# A helical minibinder against a Pyrobaculum signal-transduction protein

Target sequence: MKVKSLASTPAVTAPPETPIREIAAIMVRRRIGLVVLTRSEELVGVISERDIVRAVAQDIDMAKPAETIATRHVVTIDAEADIKEAVALFRRHNIRHLVVVNKGQIYGVLSIRDLVREKELLAGLEEYATVQADALWIVGD

Starting binder sequence: SSGLTPEERERFEKRAENFKKLFKEAKENPEDGLSVDDILAIGEAVLMEEFGNNEELFKEFEKLAQ

The predicted pose of the binder on its target:
Amino acid sequence: MKVKSLASTPAVTAPPETPIREIAAIMVRRRIGLVVLTRSEELVGVISERDIVRAVAQDIDMAKPAETIATRHVVTIDAEADIKEAVALFRRHNIRHLVVVNKGQIYGVLSIRDLVREKELLAGLEEYATVQADALWIVGD
Amino acid sequence: SSGLTPEERERFEKRAENFKKLFKEAKENPEDGLSVDDILAIGEAVLMEEFGNNEELFKEFEKLAQ
């Protein structure tokens, strides 16, 4: 299975000077766990939910620029790579998100939660008739 | 052994048993659906989310794919 099949696209970006509070607001509003920091389309860093939680625990002022707490050594993966390679990177770097690139451009973001959701599809495929009934319930909620 | 509580160990064993069936099905039907490697990657993501980055658990789980 290719990374591009599960990645969220396009990547959500913000200027590195954006206040940490606003990054958290973007995450809530867009229902995402990673924001990519760019300056003039150049990748400067990333902010994850874990980065924000750590900043709160350290009593960092939420009015400070996102770049003050950002991860600068961004781990990337090619959109055409296999998800097995994505998991190897999650484990090796102890991270939960990857910036997905295609032809050297920021394509999107792959989270460990994107793979966990795919596990639920596996269970549903075994119960095809039940999955169809459950899908109608979820939509009609 | 892996730092899991007895309750966590029980949950891991239930997860492992379910994935063991999926590995078996993938090996028997290599041209249909997800590969063994796809199921392994998904399973390791589930373990990492539920139990954290625990290399001993990953190694136990990887043996199920063999």
């Amino acid at each position: 299975m290719k990374v591009k099949s599960l990645a969220s696209t396009p990547a959500v970006t913000a200027p590195p000077e954006t206040p940490i509070r606003e990054i958290a607001a973007i995450m809530v509003r867009r229902r995402i766990g990673l924001v990519v920091l760019t300056r003039s389309e150049e990748l400067v860093g990333v902010i994850s939910e874990r980065d924000i939680v750590r900043a709160v625990a350290q009593d960092i002022d939420m009015a400070k620029p996102a770049e003050t707490i950002a991860t600068r050594h961004v781990v990337t993966i090619d959109a055409e790579a296999d998800i097995k390679e994505a998991v190897a990177l999650f484990r090796r770097h102890n991270i939960r998100h990857l910036v997905v690139v295609n032809k050297g451009q920021i394509y999107g973001v792959l989270s460990i939660r994107d793979l966990v959701r795919e596990k639920e599809l596996l269970a549903g495929l075994e119960e095809y008739a039940t999955v169809q009934a459950d899908a109608l319930w979820i939509v009609g909620d | 052994s892996s730092g899991l509580t007895p309750e966590e160990r029980e949950r891991f064993e239930k997860r492992a048993e379910n994935f063991k069936k999926l590995f078996k099905e993938a090996k028997e039907n290599p041209e249909d659906g997800l590969s063994v490697d796809d199921i392994l990657a998904i399973g390791e993501a589930v373990l990492m989310e539920e139990f954290g980055n625990n290399e001993e658990l990953f190694k136990e789980f990887e043996k199920l794919a063999q």

The target is a Pyrobaculum signal-transduction protein containing cAMP-binding and CBS domains, and this sequence may cover only part of it. Nothing here is measured in a laboratory: all structures and outcomes are computed predictions.

The site is largely helical. Its nonpolar side chains include Ile83, Phe90, Ile112, Leu115 and Val116, and its charged ones include Asp82, Lys84, Arg91 and Arg96. The 66-residue binder has three helices and starts with helix 2 lying across this surface. Below, Met1 and all residues numbered above 80 belong to the target, and the rest to the binder.

## Helix 2 and the loop before it

Q: What happens when the starting binder takes Asp38Glu and Glu44Ala, both in helix 2?

A: The modelled interaction gets much weaker, and the variant has no reliable placement. Asp38 normally hydrogen-bonds to the backbone of target Met1, while Glu44 forms a salt bridge with Arg91. Glutamate may be too long for the first job, and alanine cannot do the second.

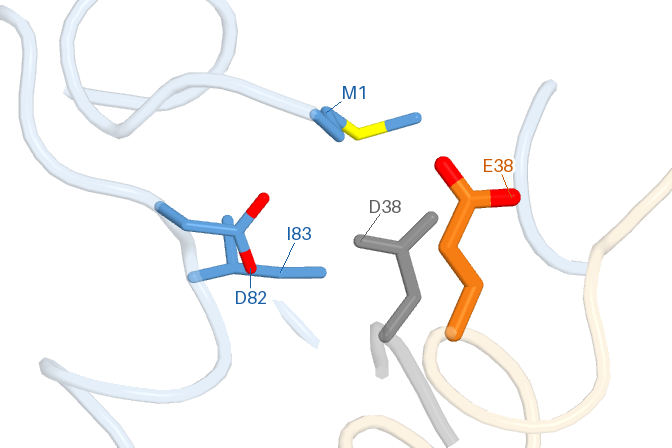
Asp38Glu beside target Met1, Asp82 and Ile83, with the old side chain gray, the new one orange and target residues blue. Dashes in these pictures mark polar contacts in a single prediction; a bond that most other predictions lack is treated as absent in the text.

Q: What about Gly33Val in the loop, with Glu49Ile in helix 2?

A: This is a better predicted binder and becomes the best design so far. Ile49 gives up glutamate's salt bridge with target Arg96 but still rests on Ile112 and Val116, nonpolar neighbours that plausibly prefer a hydrocarbon. The binder shifts, bringing Ile42 onto Leu121 and ending a like-charge approach between Arg15 and Lys119. Val33 makes no lasting contact in this model, though it could affect the loop's shape.

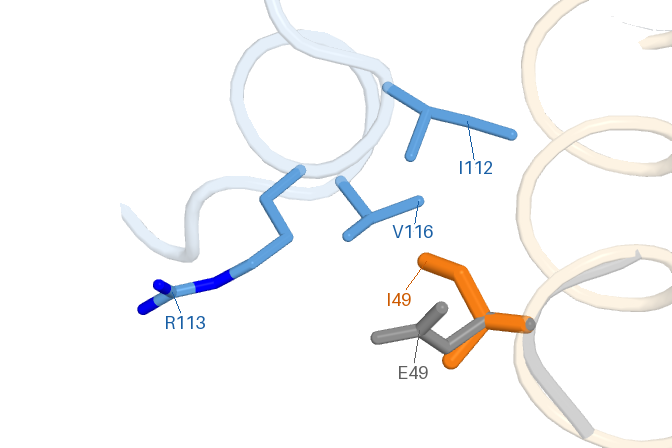
Glu49Ile near target Ile112, Arg113 and Val116, with the old binder laid onto the new pose.

## Helix 1 and its neighbours

Q: What follows from adding Arg15Ile and Glu25Lys in helix 1?

A: The modelled interaction gets stronger, so both swaps join the best design so far. Glu25 only grazes target Leu125, whereas Lys25 forms a salt bridge with Glu127. Position 15 trades contact with Asp134 for a light touch on Leu136. As the pose shifts, Phe19 settles on Leu121, Lys21 on Tyr128 and Leu22 on Gly124. This broader footprint may explain the gain, which cannot be assigned to either swap alone.

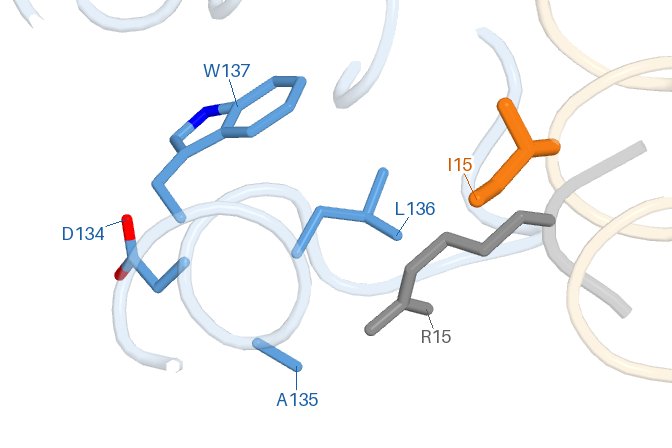
Arg15Ile near target Asp134, Ala135, Leu136 and Trp137.

Q: How does Lys25His fare alongside Ile42Tyr in helix 2?

A: The pair gives a far poorer predicted binder and is set aside. His25 exchanges the bridge to target Glu127 for packing and a backbone hydrogen bond at Tyr128. Tyr42 leaves Ile83 and Glu118, reaching Val116, Leu122, Leu125 and Leu136. Its bulk may force the accompanying shift, in which Phe19, Lys21 and Leu22 lose their previous partners. New contacts need not mean a better fit.

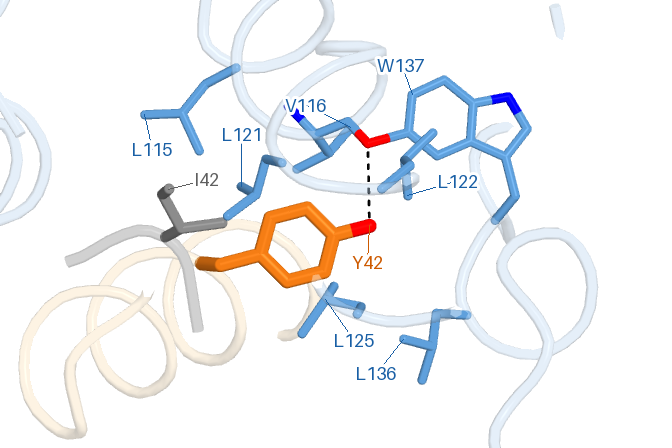
Ile42Tyr among target Leu115, Val116, Leu121, Leu122, Leu125, Leu136 and Trp137.

Q: Suppose Phe19Leu in helix 1 comes with Glu62Leu in helix 3?

A: Predicted binding falls sharply, and neither swap stays. Phe19's packing on target Leu121 and Glu62's salt bridge with Arg91 both vanish. Leucine seems too small to replace the ring, and it has no charge to offer arginine.

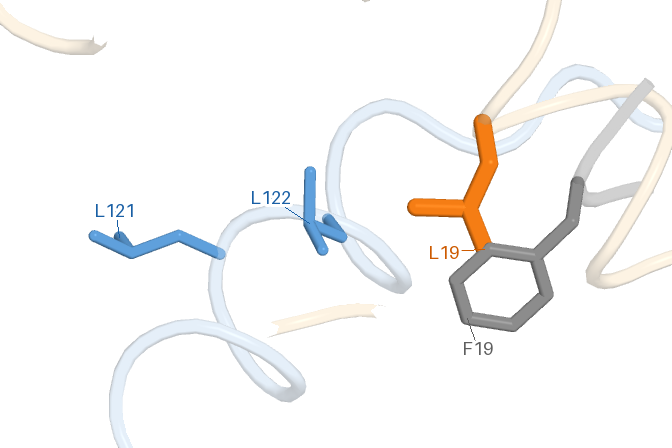
Phe19Leu near target Leu121 and Leu122.

Q: What do Lys14Arg in helix 1 and Glu55Arg in helix 3 bring?

A: They bring a much weaker modelled interaction and are dropped. Position 14 has no regular target partner either way. Glu55 pairs with target Arg91, which an arginine would be expected to repel. Helix 1 also loses packing on Leu121, Gly124 and Tyr128, for reasons the contacts leave unclear.

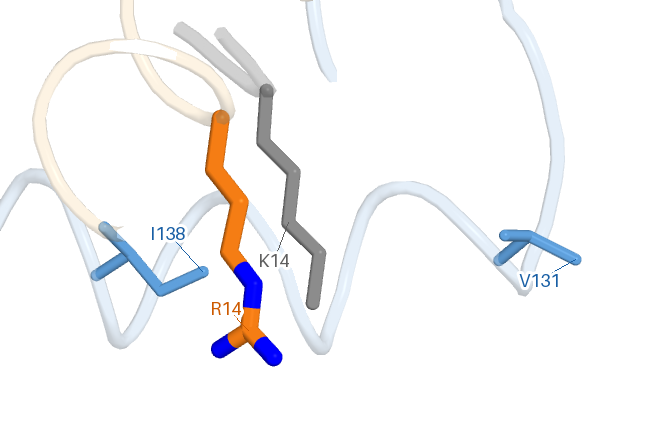
Lys14Arg with target Val131 and Ile138.

## The loops and helix 2

Q: How do the loop swaps Val33Glu and Asn53Asp turn out?

A: The variant is a poorer predicted binder and is not kept. In the best design so far, Val33 now rests on target Glu120, so glutamate here puts negative charges together. Asp53 replaces a hydrogen bond to Arg91's backbone with a salt bridge to that residue, apparently without making up the loss.

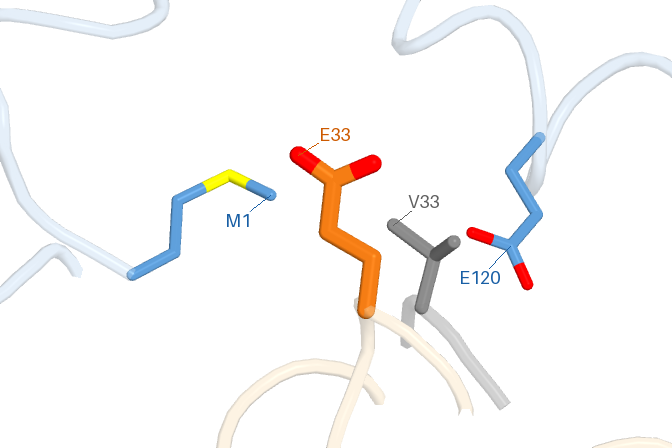
Val33Glu near target Met1 and Glu120.

Q: What if helix 2 carries Asp38Asn and Glu44Met?

A: The modelled interaction weakens greatly, so both are discarded. Asn38 keeps the hydrogen bond to target Met1 and removes a like charge near Asp82, but no longer packs against Met1 or Ile83. Met44 touches Val87 in place of bridging to Arg91. Either lost acid could be responsible.

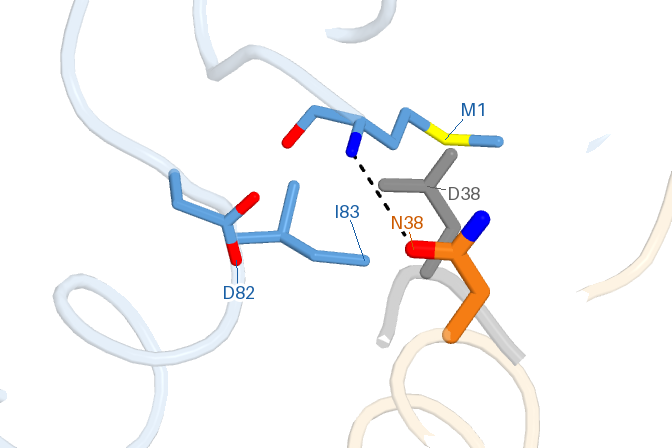
Asp38Asn beside target Met1, Asp82 and Ile83.

Q: And Asp38Lys, paired with Lys14Ser in helix 1?

A: The result is a far poorer predicted binder, also rejected. Ser14, like the lysine it replaces, has no settled target contact. Lys38 still touches target Met1 but loses the backbone hydrogen bond and the packing on Ile83. Aspartate's short, hydrogen-bonding side chain may matter more than its nearness to Asp82.

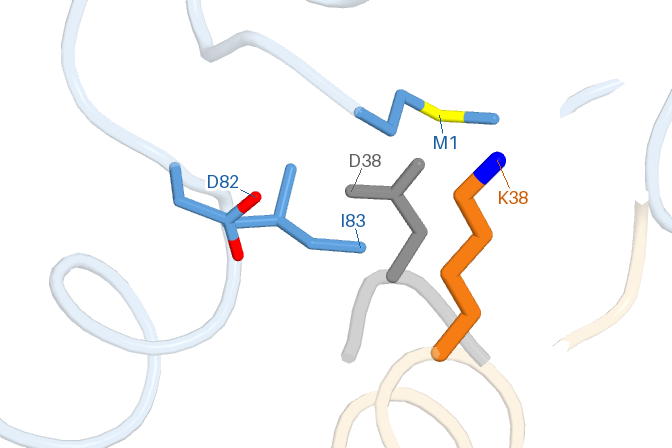
Asp38Lys beside target Met1, Asp82 and Ile83.

Q: Where do Ala45Leu in helix 2 and Glu62Tyr in helix 3 lead?

A: The modelled interaction gets much weaker, leaving no trustworthy pose, and the variant is dropped. Ala45 sits against target Ile112 and Leu115, where leucine may not fit. Tyrosine also removes the charge that Glu62 offers Arg91.

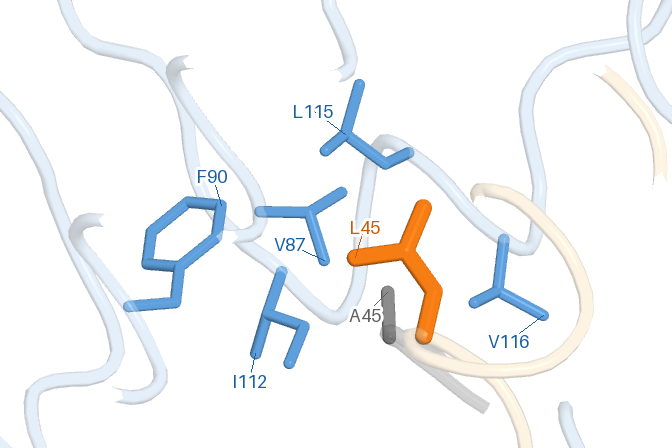
Ala45Leu among target Val87, Phe90, Ile112, Leu115 and Val116.

Q: What comes of Leu34Met in the loop and Glu50Asp in helix 2?

A: Predicted binding is far weaker, and the best design so far stands. Leu34 touches target Glu120 and Leu121, but Met34 holds only Leu121. Position 50 merely brushes Leu136 before and Val139 after. The binder shifts, taking Leu22 off Gly124 and Ile42 off Glu118, yet these contacts hardly explain so large a drop.

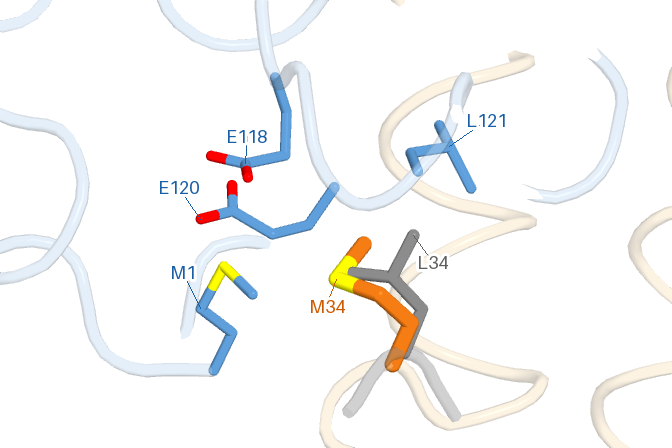
Leu34Met near target Met1, Glu118, Glu120 and Leu121.

Q: What about Leu34Asn together with Glu44Ala?

A: This is a poorer predicted binder and goes no further. Asn34 also keeps target Leu121 and loses Glu120, suggesting that leucine's shape helps it span both. Ala44 gives up the Arg91 bridge and just grazes Val87. The decline is milder than when Glu44Ala accompanies Asp38Glu, hinting that position 38 contributes there, though the backgrounds differ.

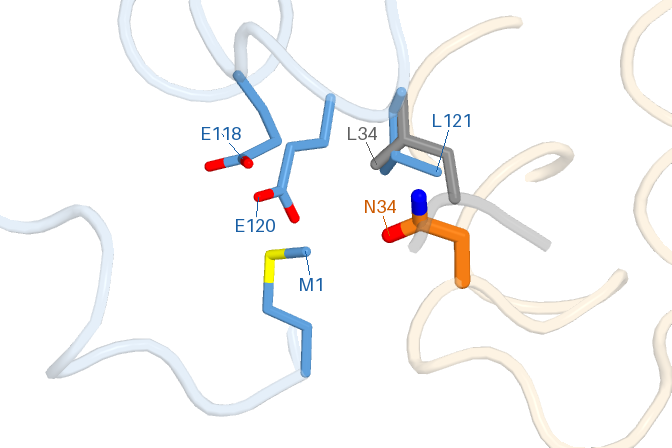
Leu34Asn near target Met1, Glu118, Glu120 and Leu121.

## Across the helical face

Q: How does Ile49Leu in helix 2 combine with Glu55Arg in helix 3?

A: The modelled interaction gets weaker, and neither swap is retained. Leu49 covers target Ile112 and Val116 just as isoleucine does, while Arg55 again loses the bridge to Arg91. The charge reversal is the likelier cause, although leucine is not tested alone.

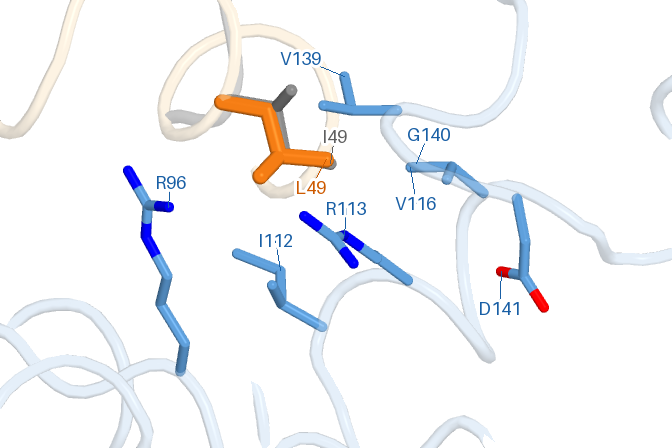
Ile49Leu near target Arg96, Ile112, Arg113, Val116 and Val139 to Asp141.

Q: What happens with Lys21Val in helix 1 and Ala41Phe in helix 2?

A: They make a far poorer predicted binder, with no dependable pose, and are left behind. Ala41 lies against target Ile83, probably too closely to admit a ring. Valine may also lack the reach that lets Lys21 rest on Tyr128.

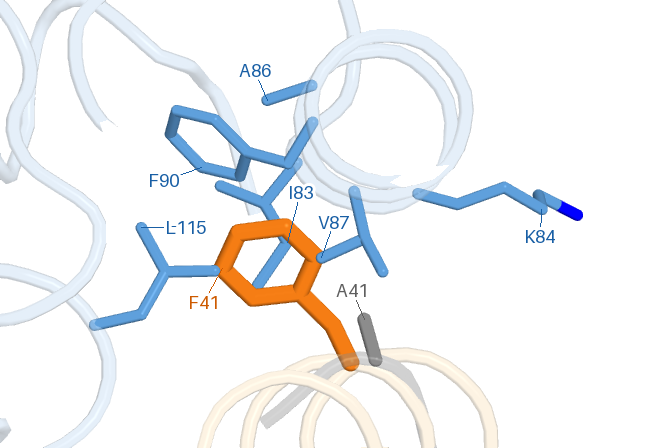
Ala41Phe laid onto the earlier design's pose, near target Ile83, Lys84, Ala86, Val87, Phe90 and Leu115.

Q: What if Lys25Glu and Val33Gly restore two starting residues?

A: Predicted binding weakens, so lysine and valine stay. Glu25 faces target Glu127 with a like charge where Lys25 forms a salt bridge, and Gly33 loses valine's contact with Glu120. The pose shifts and Phe19 leaves Leu121. At least one of the reversed swaps therefore seems useful.

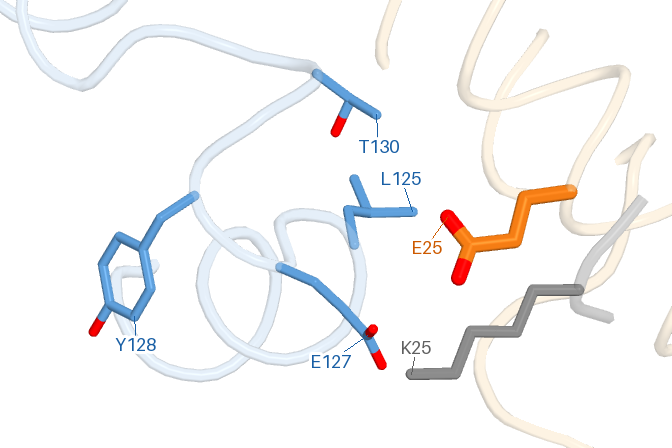
Lys25Glu near target Leu125, Glu127, Tyr128 and Thr130.

Q: How do Ile49Thr in helix 2 and Phe58Ile in helix 3 perform?

A: The modelled interaction is much weaker, and the pair is rejected. Smaller, more polar Thr49 touches target Ile112 but misses Val116, while Ile58 still meets Arg91 as phenylalanine does. The binder shifts and helix 1 loses packing. Poorer coverage of the nonpolar patch is a plausible cause.

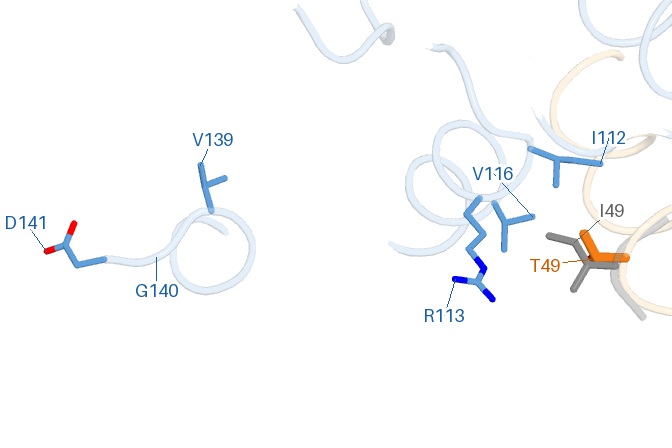
Ile49Thr near target Ile112, Arg113, Val116 and Val139 to Asp141.

Q: What is the effect of Met48Leu in helix 2 with Phe58Trp?

A: The variant is a poorer predicted binder and is not adopted. Leu48 keeps target Arg91 and Ile112 but loses methionine's reach to Phe90 and Asn94. Trp58 leaves Arg91, and the bridges from Glu55 and Glu62 and the hydrogen bond from Asn53 disappear too. The larger ring may disturb this whole cluster.

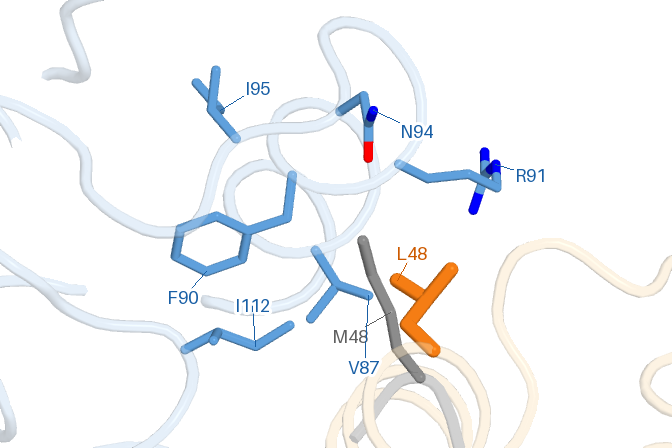
Met48Leu among target Val87, Phe90, Arg91, Asn94, Ile95 and Ile112.

Q: What does adding hydroxyls through Phe19Tyr and Phe58Tyr do?

A: The modelled interaction gets weaker, so both phenylalanines remain. Tyr58 still rests on target Arg91, but Tyr19 loses Leu121, perhaps because a hydroxyl suits that nonpolar spot poorly. Ala45 also slips off Leu115.

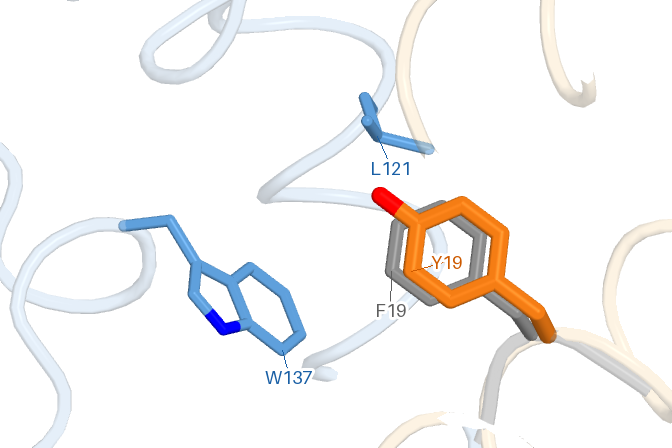
Phe19Tyr near target Leu121 and Trp137.

## The whole interface

The best design overall carries Arg15Ile, Glu25Lys, Gly33Val and Glu49Ile. It is a far better predicted binder than the start, with a confidently modelled interface.

Final sequence: SSGLTPEERERFEKIAENFKKLFKKAKENPEDVLSVDDILAIGEAVLMIEFGNNEELFKEFEKLAQ

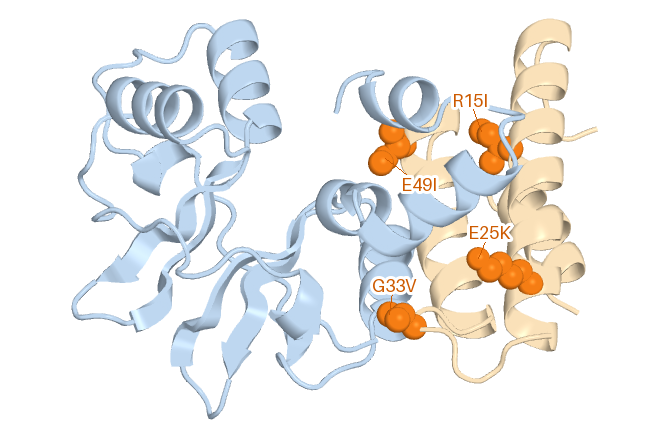
The final complex, with the target pale blue, the binder pale orange and side chains that differ from the start as orange spheres.

Because the swaps come in pairs, each position's preference is an inference. At the centre, the predictions favor small alanines at binder positions 41 and 45, flexible Met48 reaching target Phe90, and nonpolar Ile42 and Ile49 against Leu121 and the Ile112/Val116 patch. Beside these, they favor Phe19 and Leu34 on Leu121, Val33 on Glu120, and Lys21 and Leu22 along Tyr128.

Around the rim, they favor acids at 44, 55 and 62 surrounding target Arg91, with Phe58 resting against it. Lys25 complements Glu127, and short Asp38 meets Met1's backbone. Asp37 pairs with Lys84, though no variant tests it.

The predictions argue against bulk at 41, 42 and 45, acids at 25 or 33, a polar residue at 49, and removing or reversing the negative charges around Arg91.